# Editing a nanobody against DOPA 4,5-dioxygenase

The target was DOPA 4,5-dioxygenase from Amanita muscaria: MVPSFVVYSSWVNGRQRYIRQAFASILFYIIRDTTLSFPSHTTMSTKPETDLQTVLDSEIKEWHFHIYFHQNNAAEHQAALELRDAVLRLRQDGAFVAVPLFRVNMDPMGPHPVGSYEIWVPSETFASVFSYLCMNRGRLSILVHPLTREELRDHEIRNAWIGPSFPLNLANLPIKSDEIPLQYPSLKLGYSSTAHKMSLEERRKLGDDIEAVLRGEKEAARAPHRDA

The starting nanobody, numbered sequentially along its chain, was: EVQLVESGGGVVQPGRSLRLSCAASGFNLDDHDNHWVRQAPGKGLEWIGNIGRLEITEYNPSLKSLVTISRDDSTNTLYLQMNSLRAEDTAIYYCARMHFDFIGLLHLRNGRYWGKGTLVTVSS

Predicted complex (target, then binder):
Amino acid sequence: MVPSFVVYSSWVNGRQRYIRQAFASILFYIIRDTTLSFPSHTTMSTKPETDLQTVLDSEIKEWHFHIYFHQNNAAEHQAALELRDAVLRLRQDGAFVAVPLFRVNMDPMGPHPVGSYEIWVPSETFASVFSYLCMNRGRLSILVHPLTREELRDHEIRNAWIGPSFPLNLANLPIKSDEIPLQYPSLKLGYSSTAHKMSLEERRKLGDDIEAVLRGEKEAARAPHRDA
Amino acid sequence: EVQLVESGGGVVQPGRSLRLSCAASGFNLDDHDNHWVRQAPGKGLEWIGNIGRLEITEYNPSLKSLVTISRDDSTNTLYLQMNSLRAEDTAIYYCARMHFDFIGLLHLRNGRYWGKGTLVTVSS
Repeated sequence: MVPSFVVYSSWVNGRQRYIRQAFASILFYIIRDTTLSFPSHTTMSTKPETDLQTVLDSEIKEWHFHIYFHQNNAAEHQAALELRDAVLRLRQDGAFVAVPLFRVNMDPMGPHPVGSYEIWVPSETFASVFSYLCMNRGRLSILVHPLTREELRDHEIRNAWIGPSFPLNLANLPIKSDEIPLQYPSLKLGYSSTAHKMSLEERRKLGDDIEAVLRGEKEAARAPHRDA
Repeated sequence: EVQLVESGGGVVQPGRSLRLSCAASGFNLDDHDNHWVRQAPGKGLEWIGNIGRLEITEYNPSLKSLVTISRDDSTNTLYLQMNSLRAEDTAIYYCARMHFDFIGLLHLRNGRYWGKGTLVTVSS
């Protein structure tokens, strides 16, 4: 069996480091450039990805919603707790799956610059939770970020906000992990889902059916022609 | 293989100080968020604090004045300095590599790397 990654130690910046490298011949390149380059949150591709397999392989399946409140504002703190209780009640009643953590930060913690708590949400119920929070957050701001191997980018360039945004404390966040940490694998949702997935052929047929319907809609933008 | 090995536990008298070590192999501590966690007899896991990529530390507010976390990148070793030890500090102390947002999920072991722990007993 051939592993997906090779881990070895090498000298970088006058110290021994463990290097994780995919089975590829770029090992020496990664060692040099990683240690000599400073992280840049602006080095994204200039064009959106359109290769379907690539998009599907990188699909985000688990999210964090962070409910923010100014911790010295008693009304905001109480509103944040009431929102958590409402989410818990609605989960119990079957509205969606969402897992607020028990712990509530009464001080800035990690990237979070004010009081906050986390809600874990699987992609299966993301739309329902997002819709509920849009309607019911009151004056609270909510950070939404994906869970991927790239924790820094998830908080910096892949985030979204429901309500006013806050500057985040990003400096200490890891750049990349070996794997996506799983929070609730026993739920069989998100990255742990065992649900049947559509084949590429089934997806193509769905797309063709949708394009056929939309061809009759005067105001709908048309998809570009496929090559040859 | 990723490994974390704690050491430095033992029996210590109240009021004394103790430094625990955590030797990491298979990964670089300064690429990850690394934590100290403890479990007192008959109690749940309690998060102590962490040290992130740029050596910024954060602590459980209830322990903040008693502990210091540090890291030596040249030896890839994580440290927990504990001062003014009390009987209630008797616990198994673990180091862990985990995603920062998961410090409220200490009982979840999948997708995380934990040491076996080192026992600290504070008694006269």

Every structure and every verdict on binding here was computed, and none was measured.

## CDR3 and its surroundings

We begin with Asn28→Ser and Phe102→Gln, a variant predicted to bind worse than its parent, the starting nanobody. In CDR3, Phe102 had rested against the target's His64, Pro181 and Gln183, and glutamine kept only the proline. In CDR1, Ser28 let go of the target's Arg17, and the pose shifted. Losing a broad aromatic face was a plausible cause, though the edits were never separated.

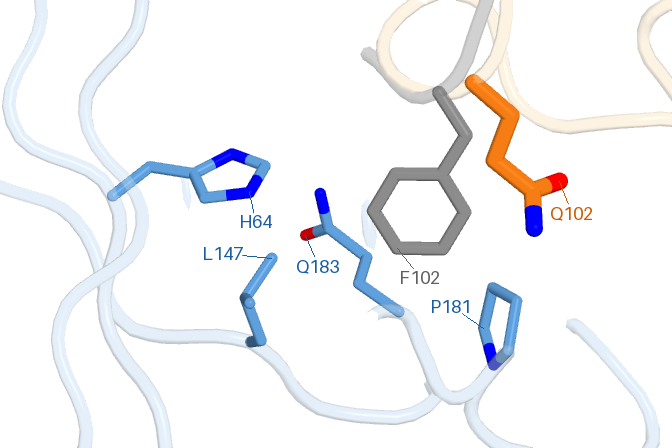
Phe102→Gln near target His64, Pro181 and Gln183, with the old side chain gray, the new one orange and target residues blue. Each close-up shows one of several predicted models, with close polar atoms joined by dashes; the text follows the consensus of the predictions, so the two can differ.

Next came Glu55→Gly with Asp101→Glu, which left predicted affinity about the same. Position 55, in CDR2, only grazed the target's Asn172 either way. The longer acid at 101 kept hydrogen bonds to the target's His64, His145 and His155 but lost His112, and it lay near the like charges of target Glu118 and Glu151. The parent stayed.

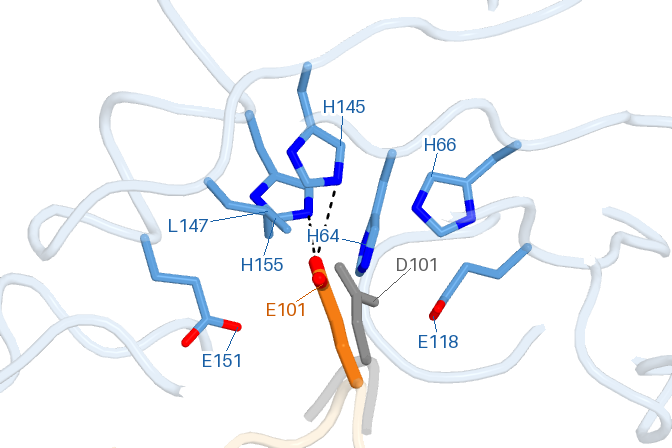
Asp101→Glu among target His64, Glu118, His145, Glu151 and His155.

With Tyr113→His, the nanobody was about as likely to bind, by the model, and the edit was dropped. Both side chains can donate a hydrogen bond, and from the end of CDR3 both reached the target's Glu179.

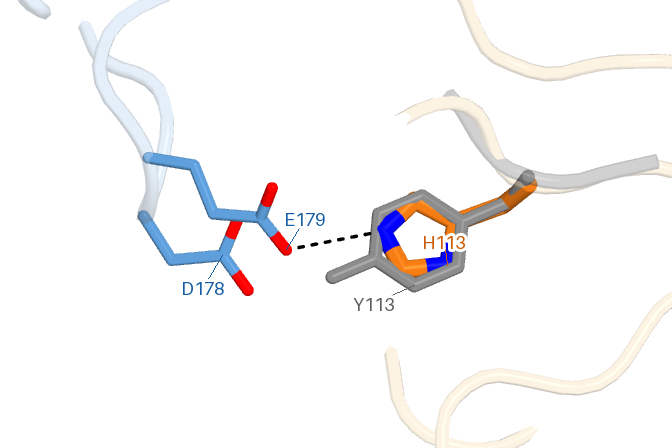
Tyr113→His beside target Asp178 and Glu179.

Asp30→Ser and Asp101→Tyr together made no real difference to predicted binding. Tyrosine traded the acid's hydrogen bonds for packing against the target's His64, Leu147, Glu151, His155 and Pro181. Ser30 gave up a salt bridge to target Arg17, and in the shifted pose the binder's Arg97 lost its bridge to target Asp178. Gains and losses may have cancelled, and neither edit was kept.

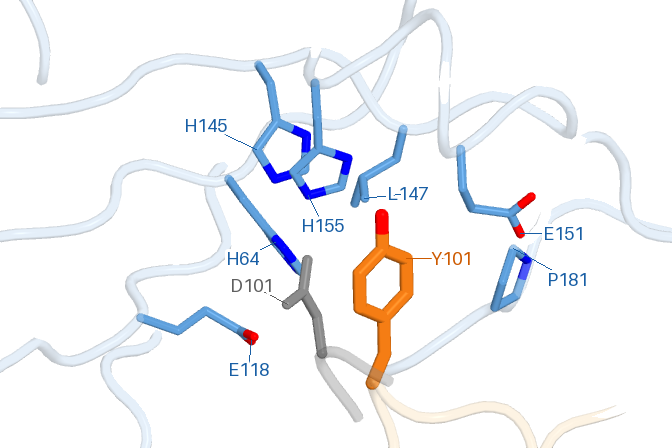
Asp101→Tyr with target His64, Leu147, Glu151, His155 and Pro181.

## The edge of CDR2

Glu58→Asp was predicted to bind slightly better, and this variant became the parent. Both acids leaned on the target's Met109 and hydrogen-bonded to the backbone of its Gly110, so the contacts did not explain the gain. Perhaps the shorter side chain gave up less freedom in making the same bond.

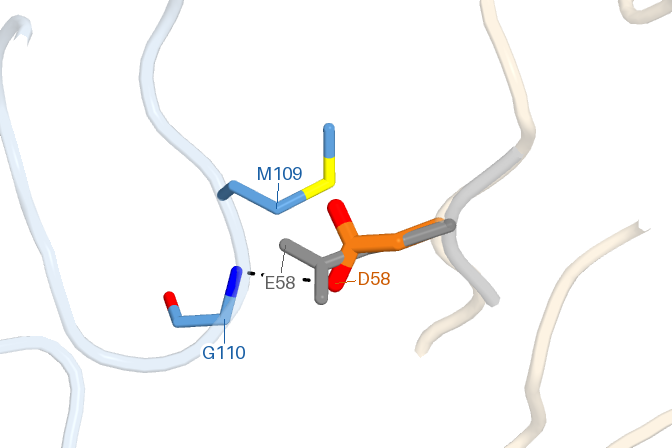
Glu58→Asp beside target Met109 and Gly110.

## The flank of CDR3

Predicted affinity held steady after Gly111→Tyr, which was not retained. The glycine had skimmed the target's Glu179 and Pro181, while the tyrosine found no lasting partner. A bigger side chain did not automatically reach more of the target.

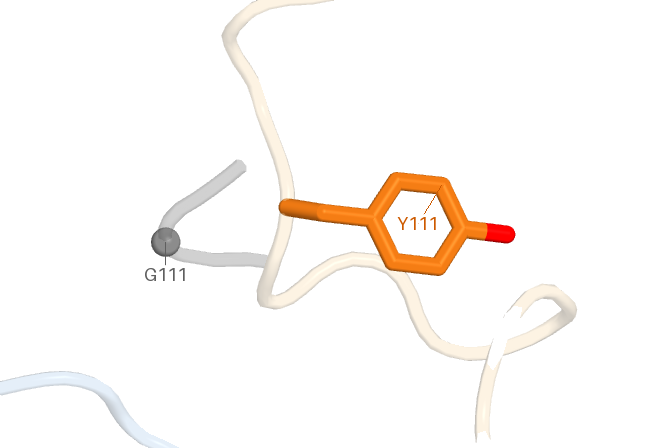
Gly111→Tyr, with the old binder laid onto the new pose and no target residue close enough to draw.

Leu106→Glu and His107→Gln made the nanobody more likely to bind, by the model, and both were carried forward. Neither old residue had held steadily to the target, nor did Glu106, but Gln107 settled against the target's Gln183 and Tyr184. Elsewhere the binder's Arg112 gained a salt bridge to target Glu179, while its Asp30 lost the bridge to target Arg17. The new packing may have helped, as may replacing an idle hydrophobic leucine with a residue comfortable in water.

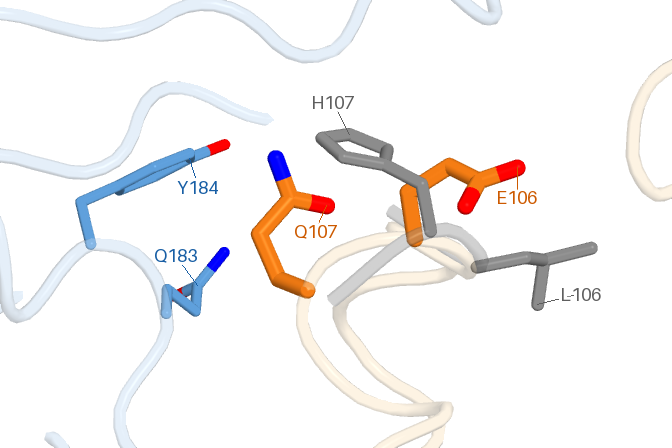
Leu106→Glu and His107→Gln with target Gln183 and Tyr184, the old binder laid onto the new pose.

## CDR1 alongside CDR3

The variant with Asp33→Tyr and Ile103→Arg was predicted to bind about as well as its parent, which stayed in place. Tyr33 extended a contact with the target's Pro174 to its Asn172 and Leu173. Where isoleucine had hardly reached the target, the binder's Arg103 formed a salt bridge to target Glu118 and hydrogen bonds to target Gln183 and Tyr184. But the pose moved and the binder's Asp101 and Phe102 lost histidine contacts, possibly offsetting those gains.

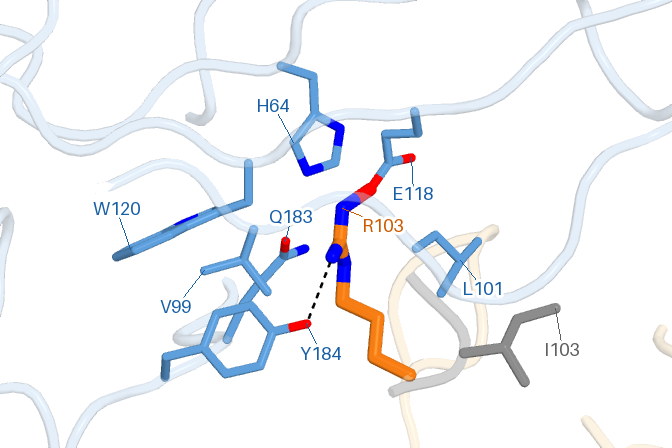
Ile103→Arg among target Leu101, Glu118, Gln183 and Tyr184.

For His32→Tyr with Arg112→Lys, predicted affinity was higher, giving us a new parent. His32 had merely brushed the target's Pro174, Lys176 and Ser177. Tyrosine lay against that serine and hydrogen-bonded to the backbone of target Asp178, while Lys112 preserved the salt bridge to target Glu179. Tyrosine's longer reach seemed the likelier explanation, although neither edit was tried alone.

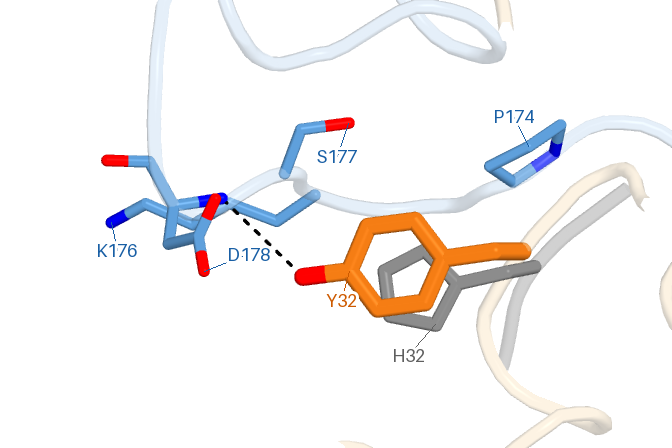
His32→Tyr near target Pro174, Lys176, Ser177 and Asp178.

Pairing Asn34→Met with Asp101→Glu left the nanobody no more or less likely to bind, by the model. Position 34 had no stable contact before or after. Glu101 hydrogen-bonded to the target's His64 and His112, where aspartate had used His66, His112 and His155, and it remained near the negative target Glu118. This looked like an even exchange, and the parent stood.

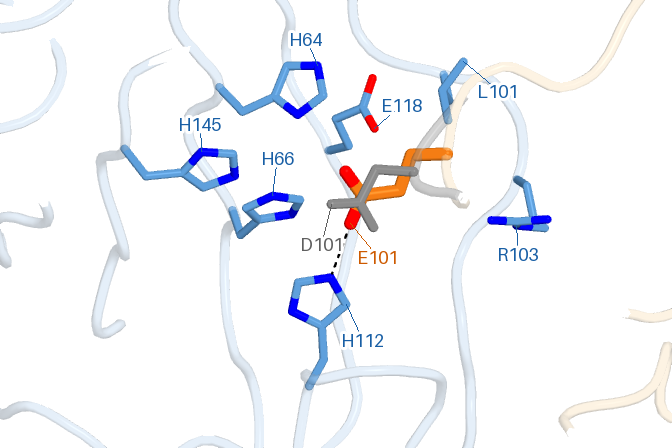
Asp101→Glu with target His64, His66, His112 and Glu118.

## The target loop around Asn172

Arg53→Glu was predicted to bind far worse and was discarded. From CDR2, the arginine had hydrogen-bonded to the backbone of the target's Ala171 and Leu173 and lain against its Ile175, while its own backbone bonded to target Asn172. With glutamate, the model could not place the nanobody with any confidence. Backbone carbonyls need hydrogen-bond donors, so swapping a long, positive donor for a negative acceptor probably removed an anchor.

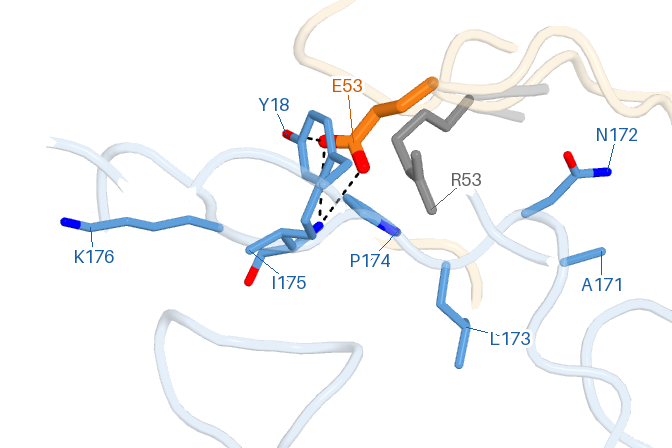
Arg53→Glu beside target Ala171, Asn172, Leu173 and Ile175.

Asp33→Asn had little effect on predicted affinity. In this parent the aspartate only just reached the target's Pro174, whereas the amide sat against it and hydrogen-bonded to target Glu151. The binder's Asp101, however, lost its bond to target His155, and the edit was not adopted.

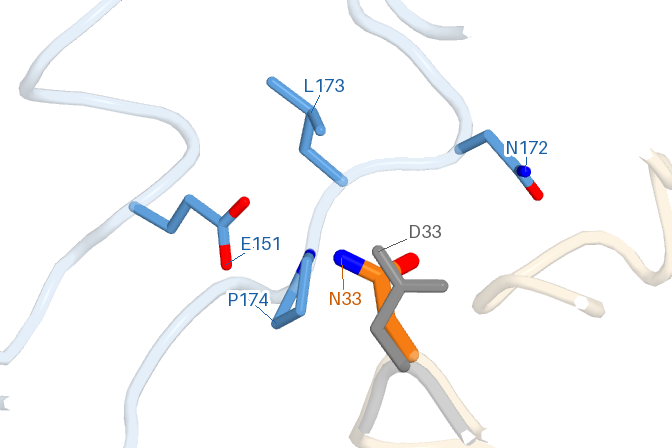
Asp33→Asn near target Glu151 and Pro174.

By the model, Leu54→Gln with Ile103→Glu was less likely to bind, so both were dropped. Gln54 preserved leucine's contacts with the target's Ala171 and Asn172, and Glu103 met target Gln183. Yet the binder's His99 lost its hydrogen bond to target Glu151, and its Phe100 left target Met109 and Gly110. Another acid near an already acidic site may have unsettled CDR3, but the edit at 54 could not be excluded.

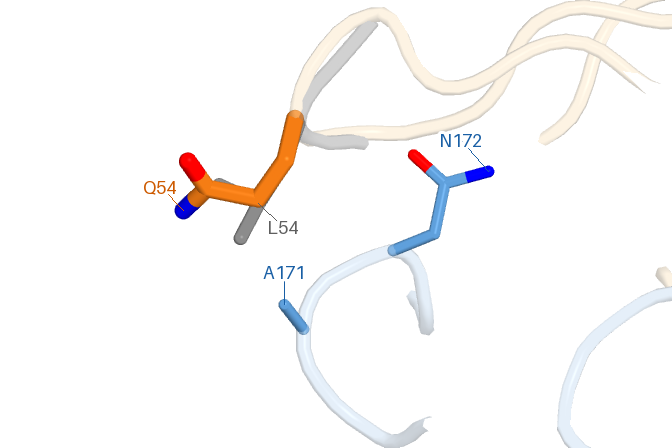
Leu54→Gln beside target Ala171 and Asn172, the old binder laid onto the new pose.

Asp33→Leu gave lower predicted affinity and was set aside. Leucine made fuller contact than aspartate, touching the target's Asn172 and Pro174, but the backbones of the binder's Arg53 and Leu54 lost hydrogen bonds to that asparagine. The branched, nonpolar side chain seemed to gain its place at CDR2's expense.

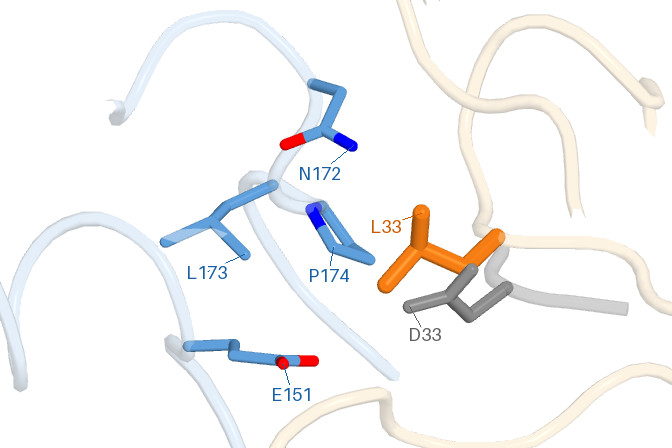
Asp33→Leu near target Asn172, Leu173 and Pro174.

Asp33→Tyr, this time with Glu55→Gly, was predicted to bind slightly better, and the pair entered the parent. The ring spread along the target's Asn172, Leu173 and Pro174 and, unlike leucine, spared CDR2's hydrogen bonds. Gly55 stayed at the fringe of target Asn172. A flat ring may have suited this loop, but each edit had already appeared in a neutral pair, so neither earned sole credit.

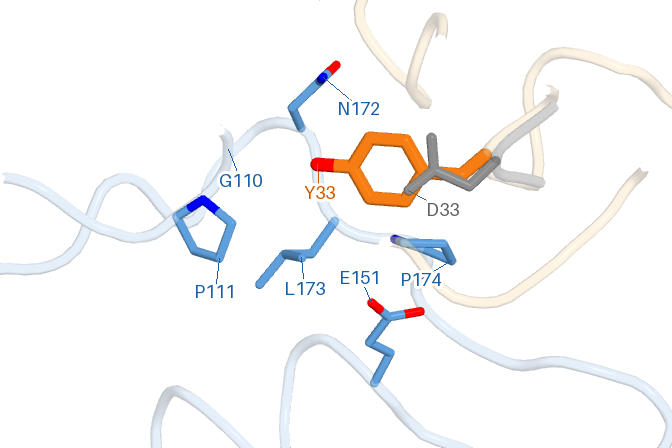
Asp33→Tyr with target Asn172, Leu173 and Pro174.

## Along the CDR3 loop

Phe100→Ser left predicted binding essentially unchanged and was not kept. Phenylalanine had covered the target's Met109, Gly110 and Pro111. Serine instead hydrogen-bonded to target Glu151 through both side chain and backbone, while the binder's His99 lost its bond to that glutamate. Polar contacts apparently could stand in for the packing.

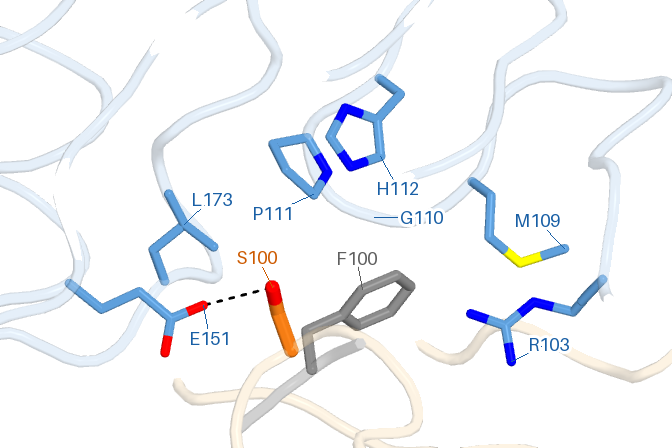
Phe100→Ser among target Met109, Gly110, Pro111 and Glu151.

Tried alone, Ile103→Arg was about as likely to bind as the parent, by the model. Replacing a scarcely engaged isoleucine, the arginine again bridged to the target's Glu118, hydrogen-bonded to its Gln183 and Tyr184, and lay along its Leu101 and Trp120. Those contacts did not explain the flat result, though stripping water from a charged group may have cost what they returned. Isoleucine stayed.

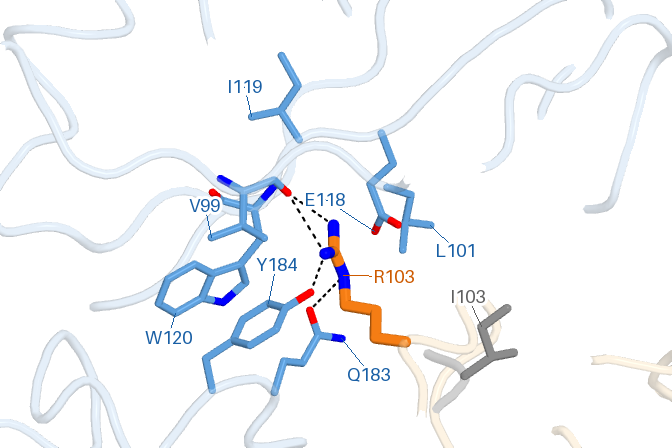
Ile103→Arg with target Leu101, Glu118, Trp120, Gln183 and Tyr184.

After Asn110→Ala, the nanobody was predicted to bind worse, and the parent was retained. The asparagine had no persistent target contact, whereas alanine touched the target's Pro185. Farther away, the binder's Tyr33 lost contact with target Asn172. The contacts offered no clear cause; asparagine may have helped shape CDR3.

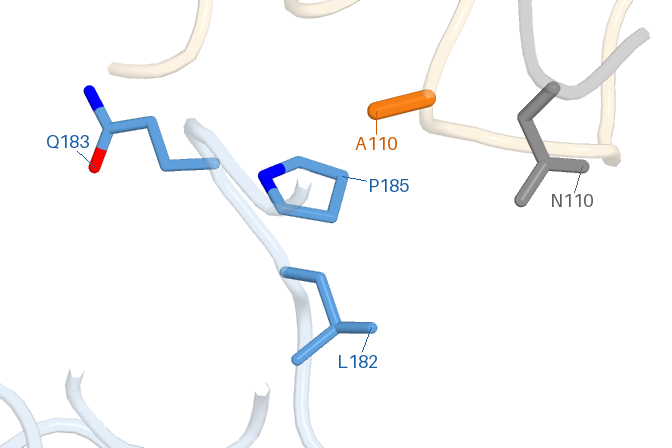
Asn110→Ala near target Leu182, Gln183 and Pro185, the old binder laid onto the new pose.

Combining Phe100→Ser with Asp101→Glu produced much the same predicted affinity, and neither went forward. Serine again exchanged the ring's packing for bonds to the target's Glu151. Where aspartate had simply rested against target His64 and Glu118, glutamate hydrogen-bonded to the target's His64, His66, His112, His145 and His155. Continued repulsion from target Glu118 may have limited the benefit.

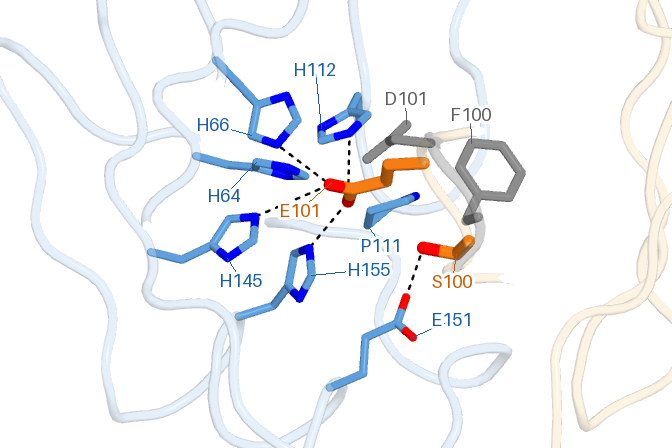
Phe100→Ser and Asp101→Glu among target His64, His66, His112, His145, Glu151 and His155.

## The whole interface

The best design carried His32→Tyr, Asp33→Tyr, Glu55→Gly, Glu58→Asp, Leu106→Glu, His107→Gln and Arg112→Lys. It was predicted to bind far better than the start, with a confidently modelled interface.

Its sequence was: EVQLVESGGGVVQPGRSLRLSCAASGFNLDDYYNHWVRQAPGKGLEWIGNIGRLGITDYNPSLKSLVTISRDDSTNTLYLQMNSLRAEDTAIYYCARMHFDFIGLEQLRNGKYWGKGTLVTVSS

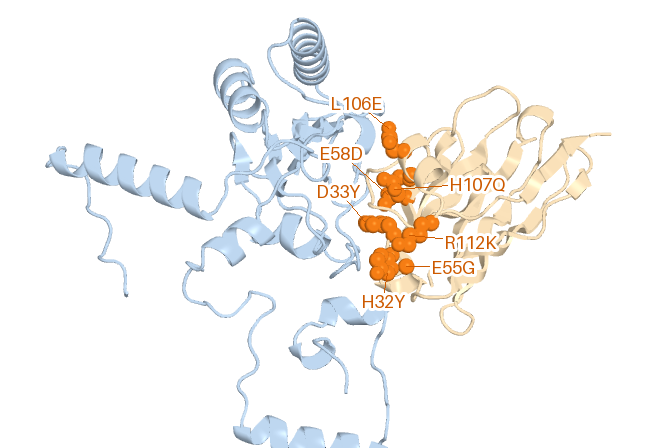
The final complex, with the target pale blue, the binder pale orange and side chains that differ from the start as orange spheres.

So what did the predictions favor? Above all, they favored a hold on the target loop from Ala171 to Gln183. The binder's Arg53 supplied a long, positive donor for that loop's backbone, supported by backbone bonds from Leu54 and Ile56. Tyrosines at binder positions 32 and 33 lay along the loop, and Arg97 and Lys112 paired with the target's Asp178 and Glu179. Against the target's Met109, the binder placed Trp47 and an acid at 58, with a slight preference for aspartate.

In CDR3, the favored designs kept His99 against target Glu151, an aromatic ring at 102 and asparagine at 110, and carried polar residues at 106 and 107. Binder positions 100 and 101 tolerated quite different side chains, and extra contacts from 101 or 103 brought no predicted gain. The predictions argued against an acid at 53, leucine at 33 and alanine at 110, and, less certainly because each came with another edit, against glutamine at 102 and glutamate at 103.